User: I want to learn what makes a nanobody better against a DUF2642 domain-containing protein from bacteria. Here are the two starting sequences.
Target: MKKKSDMDAAVAEDPLLRGLIEALGRKVEILAFGVSYIGKLESVDIDNGLAVIVDDEDRAMIELERITSLSLISS
Starting nanobody: QVQLVESGGGLAQAGGSLRLSCAASGRTDDILLIAWFRQPPGKEREFVAAGFWSSGTTYYADSVKGRFTISRDNAKNTVYLQMNSLKPEDTAVYYCAALVRGSRPSEINRTYWGQGTQVTVSS

Here is the predicted structure of the unmutated complex.
């Protein structure tokens, strides 16, 4: 069983969650279910397990459980 | 719903120190974490450090670990970045960001950004 402070430490040590937080505001490629999502990482919803990616026209909410890779895209 | 204002940037010599501030206002009780990012001239924004609002848990990019320290003043809703042993490669615009819990259970967390503060480290 984990307290809230233990969960914060677990998030800080989780490579995917740490990578998502570090990529906030950056253009990323996320692979989930074999589909590539490209856009700016607008937010991470740790409570509901979602990553939010946007481009000029679209917004996608991707379940963290489904993510198989995360890459930063250089401009 | 959350506003962030950075301050404390300026000129420093290599080996020197600066302390940046990120003052938060609005729904500050809903902040999950504050993070610092920087954008060096001609480069992409990069992560520097993060601190969880309630627990105080912190973590740092490898390039700044041991030199930079993030801390919080709960009375002022302000997060600090103490930058020691500065190097010319630390030159950048520094931004703070807040990951904030949605105001309703169905609302996703949102990220809010400050305007940035310039840090310049000379030889």
């Amino acid at each position: 069983m984990k307290k809230k402070s233990d969960m914060d430490a677990a998030v800080a040590e989780d490579p995917l969650l740490r990578g998502l937080i570090e990529a906030l505001g950056r253009k990323v490629e996320i692979l989930a279910f074999g589909v590539s999502y490209i856009g700016k990482l607008e937010s991470v919803d740790i409570d509901n397990g979602l990553a939010v990616i946007v481009d000029d026209e679209d917004r996608a909410m991707i379940e963290l459980e489904r993510i198989t890779s995360l890459s930063l895209i250089s401009s | 719903q959350v506003q962030l204002v950075e301050s404390g940037g300026g000129l420093a010599q290599a080996g020197g120190s600066l302390r940046l501030s990120c003052a938060a206002s609005g729904r500050t009780d809903d902040i999950l974490l504050i993070a610092w990012f920087r954008q060096p001239p001609g480069k992409e924004r990069e992560f520097v450090a993060a601190g969880f609002w309630s627990s105080g848990t912190t973590y740092y990019a490898d390039s700044v670990k041991g030199r930079f320290t993030i801390s919080r003043d709960n009375a002022k809703n302000t997060v600090y970045l103490q930058m020691n042993s500065l190097k010319p490669e630390d030159t950048a615009v520094y931004y703070c960001a807040a990951l904030v819990r949605g105001s309703r259970p169905s609302e996703i967390n949102r990220t809010y950004w400050g305007q940035g503060t310039q840090v310049t480290v000379s030889s």
How does this design sit on the target before anything changes?

Advisor: Residue numbers simply run along each chain, not by an antibody scheme. Everything here, structures and binding effects alike, is computed rather than measured, so whether any version really binds is unknown.

In the model, the second binding loop (CDR2) lies on the target's helices: the binder's F52 rests on D8 and V11, S55 hydrogen-bonds to D8, and Y59 covers A12 and R18. L33, in CDR1, meets I21. The long CDR3 loop works along the strands, where R101 forms a salt bridge with D47, I108 touches D45, V52 and M61, and N109 and T111 make hydrogen bonds around E42, S43 and D45. The framework joins in too, with E44 pairing with the target's R26.

User: Start in CDR3, with R101N. Is it predicted to be an upgrade?

Advisor: No, a downgrade in the predictions, so the parent sequence stays as it is. R101 has a salt bridge with the target's D47, though it also sits near the like-charged K4. N101 keeps only a hydrogen bond to D47, and the neighbouring I108 loses D45 and V52. A likely reason is that a neutral side chain answers the acidic D47 less strongly than a positive one.

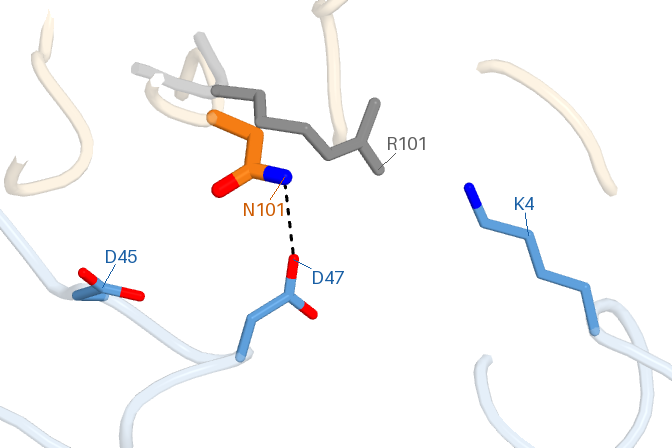
R101N with the target's K4, D45 and D47; the old side chain is gray, the new one orange and the target blue. Each close-up shows one of several predicted models, with close polar atoms joined by dashes; the description keeps to bonds found in a majority of the models.

User: Next candidate: R110E, also in CDR3. Does this variant still hold onto the target as well as before?

Advisor: Yes, about as well, by prediction, and the parent sequence is kept. R110 only grazes the target's S43. E110 gains a salt bridge with R59 but comes close to E42, which is also negative. The attraction and the repulsion may roughly cancel.

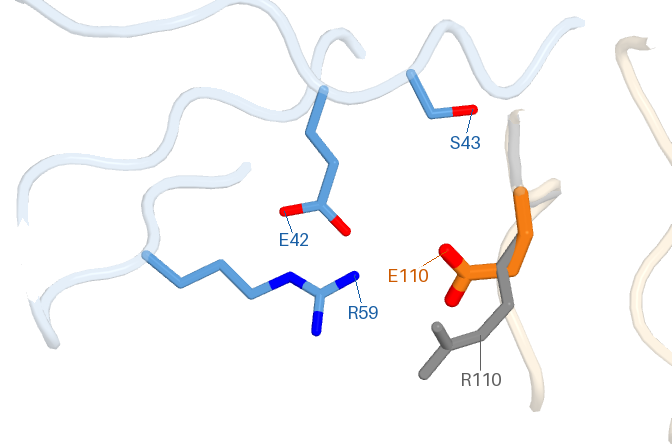
R110E with the target's E42, S43 and R59.

User: Now three changes at once: Y59N in CDR2, with E107D and N109L in CDR3. Does the set make this a weaker binder of the target?

Advisor: Yes, far weaker, as modelled, and the parent sequence stands. Y59 covers A12 and R18, N109 hydrogen-bonds to S43 and D45, and E107 only brushes D45. The triple variant has no reliable modelled placement, so its new contacts can't be read. Losing the aromatic ring at 59 and the polar group at 109 may both hurt, but nothing here separates the three changes.

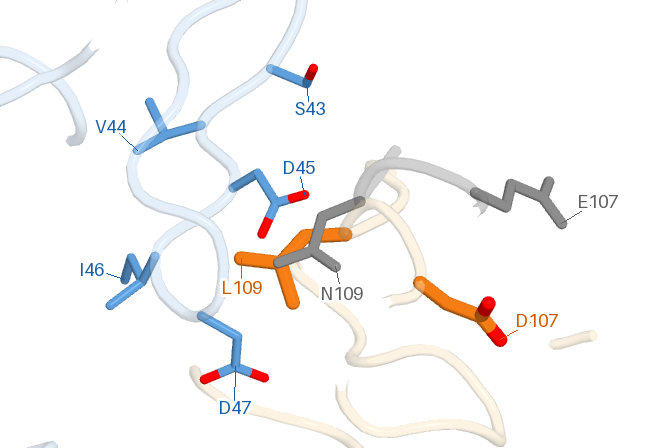
N109L and E107D with the target's S43, V44, D45, I46 and D47.

User: What about Y59F alone? Is it a predicted upgrade?

Advisor: Yes, an upgrade by prediction, and F59 is carried forward. Y59 sits against the target's A12 and R18; F59 keeps both and adds I21, while the binder's F37 lets go of E22. The ring stays and only its hydroxyl goes, which probably suits the greasy A12 and I21 better.

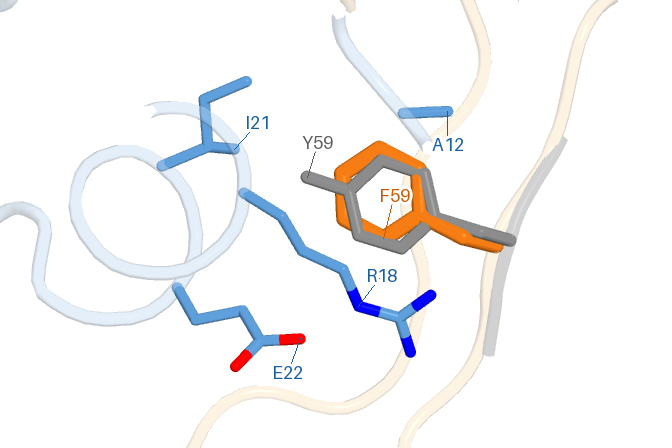
Y59F with the target's A12, R18, I21 and E22.

User: On that new parent sequence, take L33A in CDR1, F59P in CDR2 and N109Q in CDR3 together. Does the variant still hold on as well?

Advisor: No, it's expected to hold on far less well, and the parent sequence stays. L33 rests on I21, F59 on A12, R18 and I21, and N109 bonds with S43 and D45. With all three replaced, the model finds no dependable pose. Two greasy contacts shrink at once, a plausible cause, but the blame can't be divided.

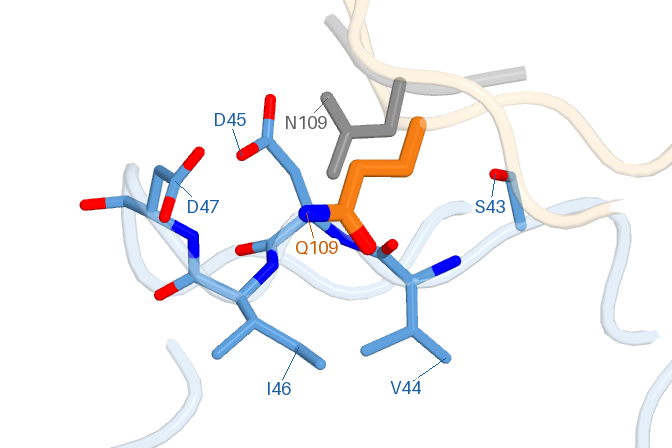
N109Q laid onto the earlier design's pose, with the target's S43, V44, D45, I46 and D47.

User: And L33R, F52Y and R101K together? Does that combination make for a weaker binder?

Advisor: Yes, much weaker in the predictions, so nothing is carried forward. Before the changes, L33 touches I21, F52 covers D8 and V11, and R101 pairs with D47. Afterwards no trustworthy placement emerges. Putting a charge where L33 met greasy I21 is a reasonable suspect, though the other two changes can't be cleared.

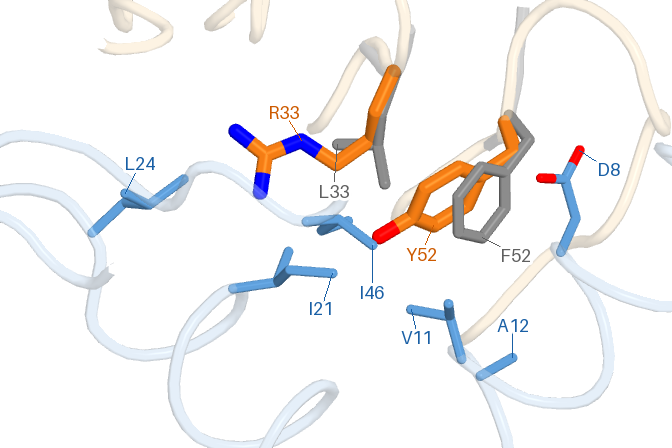
F52Y and L33R laid onto the earlier design's pose, with the target's D8, V11, A12, I21, L24 and I46.

User: Try F52K by itself. The target's D8 is acidic, so is a lysine there an upgrade?

Advisor: No, a large predicted downgrade, and F52 stays. K52 does hydrogen-bond to the backbone of D8 and still touches that residue, but it gives up V11. Nearby, S55 loses its packing against S5 and D8, while F59 picks up V11. The attraction to D8 apparently doesn't repay the loss of a greasy ring.

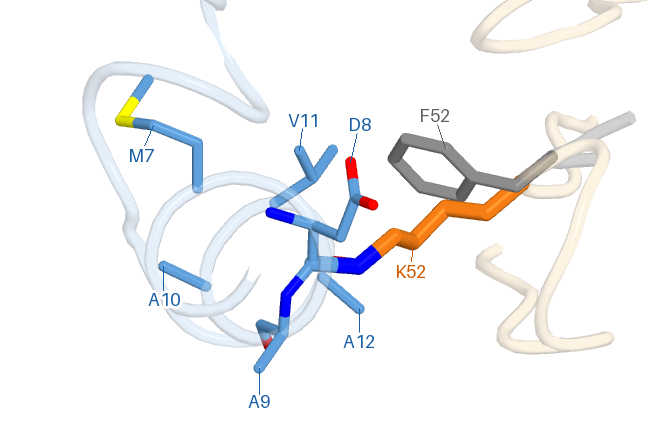
F52K with the target's M7, D8, A9, A10, V11 and A12.

User: Two positions along in CDR2 is S54R. Does this one still hold onto the target as well?

Advisor: Yes, just about as well, as computed; the parent sequence is unchanged. S54 only skims K4 and D8, and R54 makes no steady contact with the target at all. With so little there before or after, a neutral result is unsurprising.

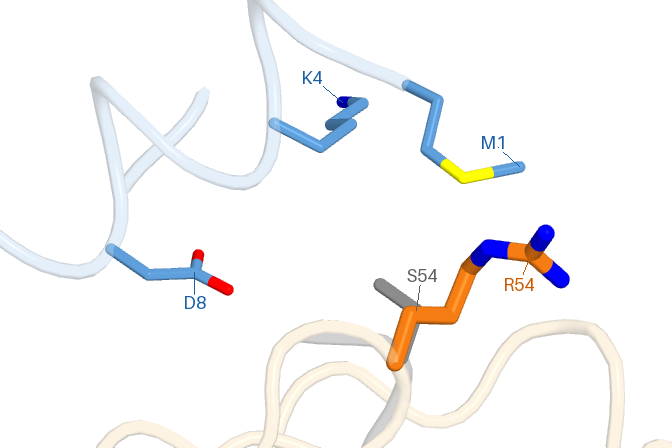
S54R with the target's M1, K4 and D8.

User: R110E comes round again, now with F59 in place. Does it weaken the binder this time?

Advisor: No, predicted binding is about unchanged, and R110 stays. E110 merely grazes S43, as R110 did, and the salt bridge with R59 doesn't reappear. L99 gains contact with I46. The side chain at 110 seems to sit at the edge, where even a reversed charge matters little.

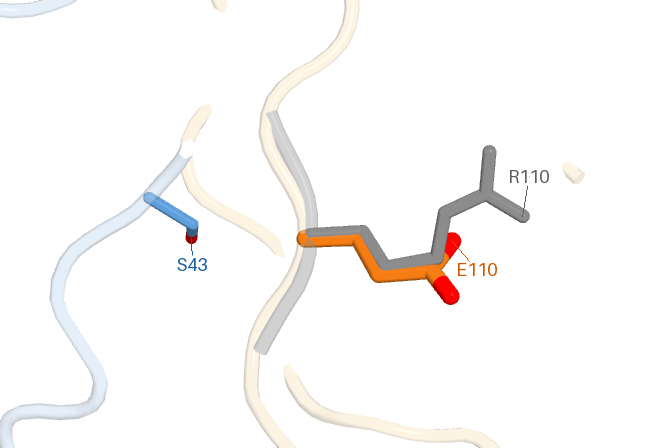
R110E with the target's S43.

User: What about T111H, near the end of CDR3? Is it an upgrade?

Advisor: No, a steep downgrade by prediction, so T111 is kept. Its side chain hydrogen-bonds to the backbone of E42 and to S43. H111 keeps the E42 bond but loses the S43 one, and I108 comes off M61. Histidine's bulk may fit poorly here, though the listed contacts only partly explain so large a drop.

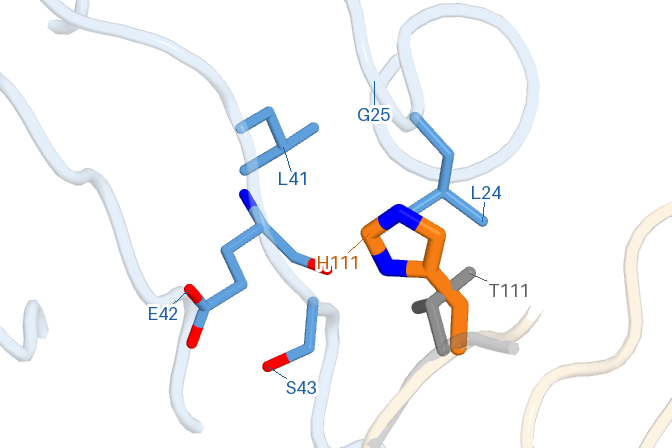
T111H with the target's L24, G25, L41, E42 and S43.

User: Another trio: L33I, F59H and L99M. Does that variant keep its hold?

Advisor: No, its predicted hold is far poorer, and the parent sequence stays. L33 meets I21, F59 covers A12, R18 and I21, and L99 lightly touches S43, V44 and I46. The variant gets no confident placement. L33I and L99M swap one greasy side chain for another, so the more polar histidine at 59 is the likelier problem, but that remains a guess.

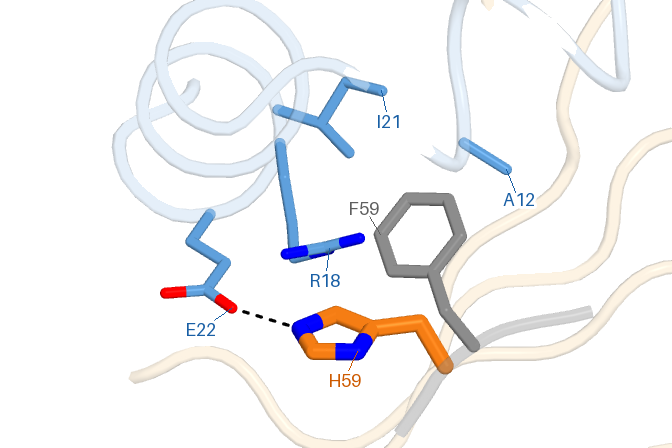
F59H with the target's A12, R18, I21 and E22.

User: Back to position 52 with F52H, which keeps a ring but makes it more polar. Does it make a weaker binder?

Advisor: Yes, far weaker in the model, and F52 remains. H52 still touches V11 but loses D8, and both S55 and T57 lose their packing on D8 as well. L99 gains I46, which evidently doesn't compensate. An aromatic ring alone doesn't seem to be enough; its greasy character probably matters too.

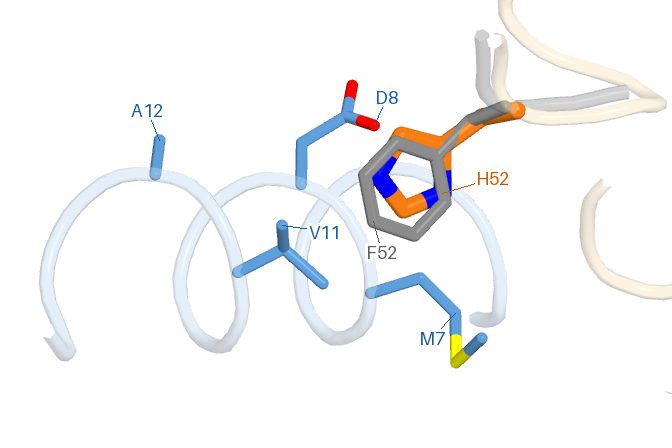
F52H with the target's M7, D8, V11 and A12.

User: T57V is close by in CDR2. Is that an upgrade?

Advisor: Yes, the predictions rate it an upgrade, and V57 joins the parent sequence. T57 touches only D8, whereas V57 reaches S5, D8 and A9. R101 also no longer sits close to the like-charged K4. Trading a hydroxyl for a methyl probably suits a spot beside A9.

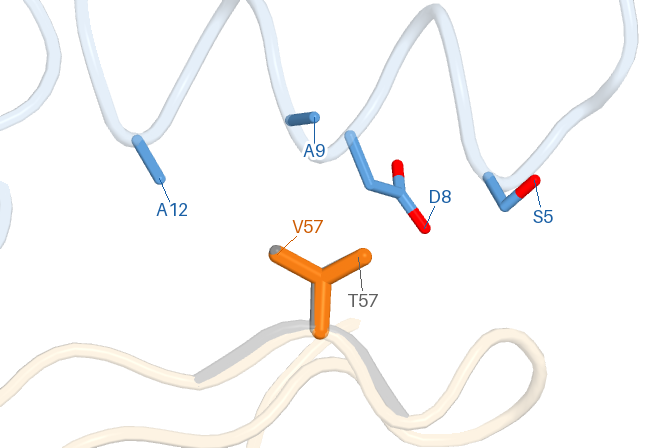
T57V with the target's S5, D8, A9 and A12.

User: With V57 in, what about N109H in CDR3? Does it hold on as well?

Advisor: Yes, about equally well, as predicted, so N109 stays. The backbone bonds to S43 and D45 survive. The side chain drops its bond to the backbone of V44 and instead bonds to D45 and D47. I108 gains L50, but R101 again sits near K4. Gains and losses seem to balance.

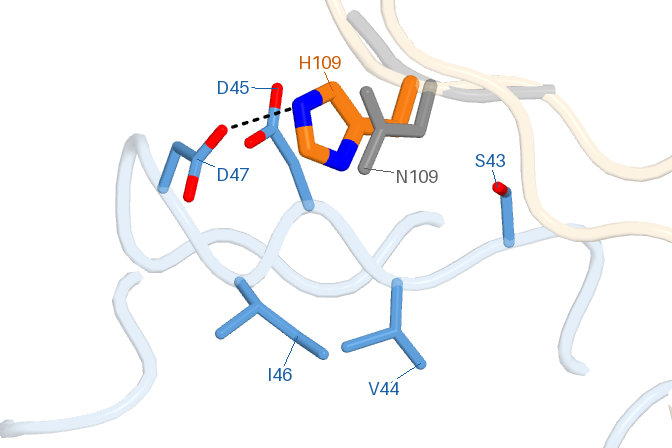
N109H with the target's S43, V44, D45, I46 and D47.

User: One more at 52: F52N, small and polar. Does it weaken the binder?

Advisor: Yes, by a wide margin in the predictions, and the parent sequence holds. N52 touches D8 but not V11. S55 loses its hydrogen bond to D8, and V57 loses S5 and D8. A regained R101 salt bridge with D47 doesn't rescue it. Without the large greasy ring, the surrounding loop appears to lose its grip.

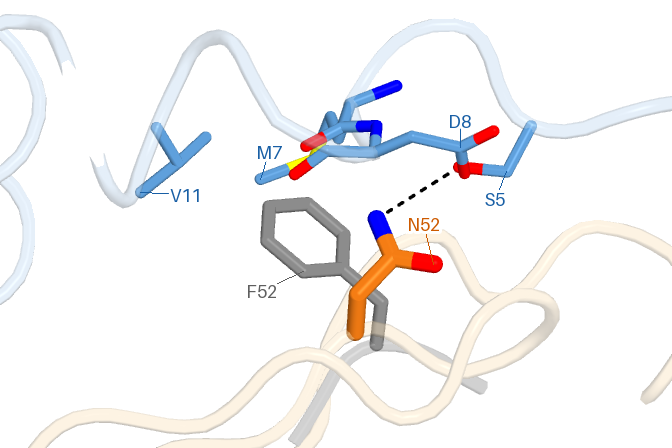
F52N with the target's S5, M7, D8 and V11.

User: Next, three CDR3 changes together: L99P, R104S and T111S. Is the set an upgrade?

Advisor: Yes, a predicted upgrade, and all three are carried forward. L99 barely meets S43 and V44, while P99 rests on L24. Residue 104 has no steady contact either way. S111 still bonds to the backbone of E42 and adds a backbone-to-backbone bond there, but loses S43. Elsewhere, L32 gains D45 and D47 and F37 gains L24, while I108 loses D45 and V52. Greasy contact with L24 may help, but the credit can't be split.

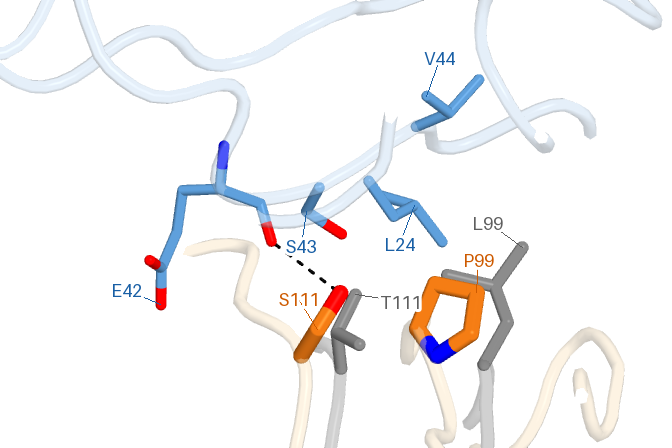
T111S and L99P with the target's L24, E42, S43 and V44.

User: And P99R on top of that? Does the variant still hold on as well?

Advisor: No, far less well, by prediction, and P99 stays. P99 sits against the greasy L24. With R99 the model gives no reliable pose, so there are no new contacts to compare. A charged side chain probably suits that spot badly.

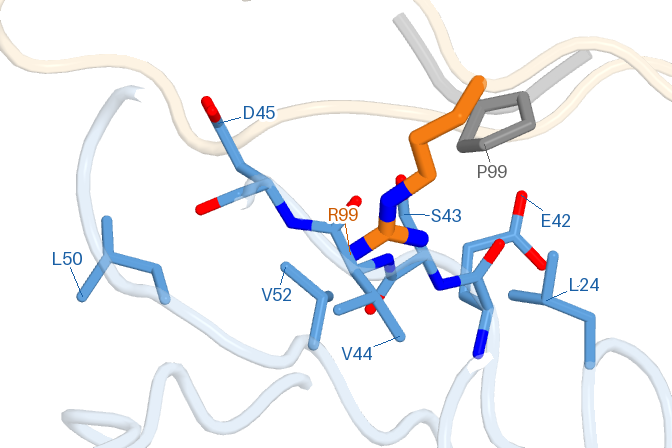
P99R laid onto the earlier design's pose, with the target's L24, E42, S43, V44, D45, L50 and V52.

User: So which sequence comes out best overall?

Advisor: The one carrying T57V, Y59F, L99P, R104S and T111S, which is predicted to bind far better than the starting design.
Best design: QVQLVESGGGLAQAGGSLRLSCAASGRTDDILLIAWFRQPPGKEREFVAAGFWSSGVTFYADSVKGRFTISRDNAKNTVYLQMNSLKPEDTAVYYCAAPVRGSSPSEINRSYWGQGTQVTVSS

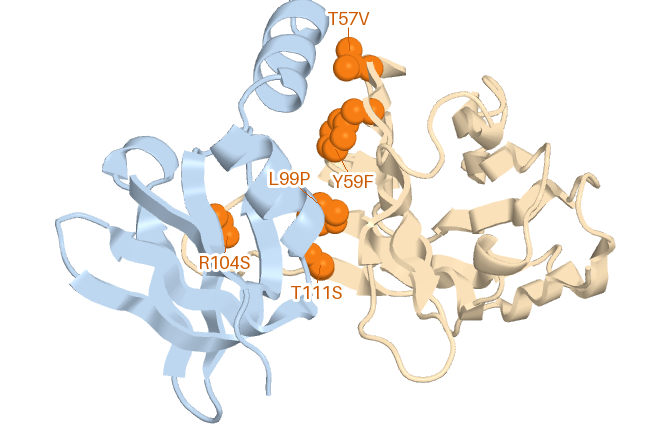
The whole final complex, with the target pale blue, the binder pale orange and the side chains that differ from the start as orange spheres.

User: What does this target want from a binder, then?

Advisor: The predictions favor a greasy CDR2 on the helices. Position 52 is the clearest case: phenylalanine covers D8 and V11, and lysine, histidine and asparagine each fail badly alone. Position 59 favors phenylalanine over tyrosine, against A12, R18 and I21, and 57 favors valine over threonine, near S5, D8 and A9. Leucine at 33 meets I21; its replacements fail only in combinations, so its own weight is unsettled.

In CDR3, the predictions favor arginine over asparagine at 101, facing the acidic D47. Position 111 favors a small hydroxyl side chain beside E42, with histidine a poor choice. Proline at 99, against L24, arrives in a successful set, so its share is uncertain, but arginine there is best avoided. At 109, asparagine and histidine look equivalent, both bonding around D45.

Positions 54 and 110 tolerate a change of charge, so they offer little to gain from the swaps seen here. Above all, the predictions advise against putting polar or charged groups where the binder meets V11 or L24, even with an acidic residue such as D8 nearby.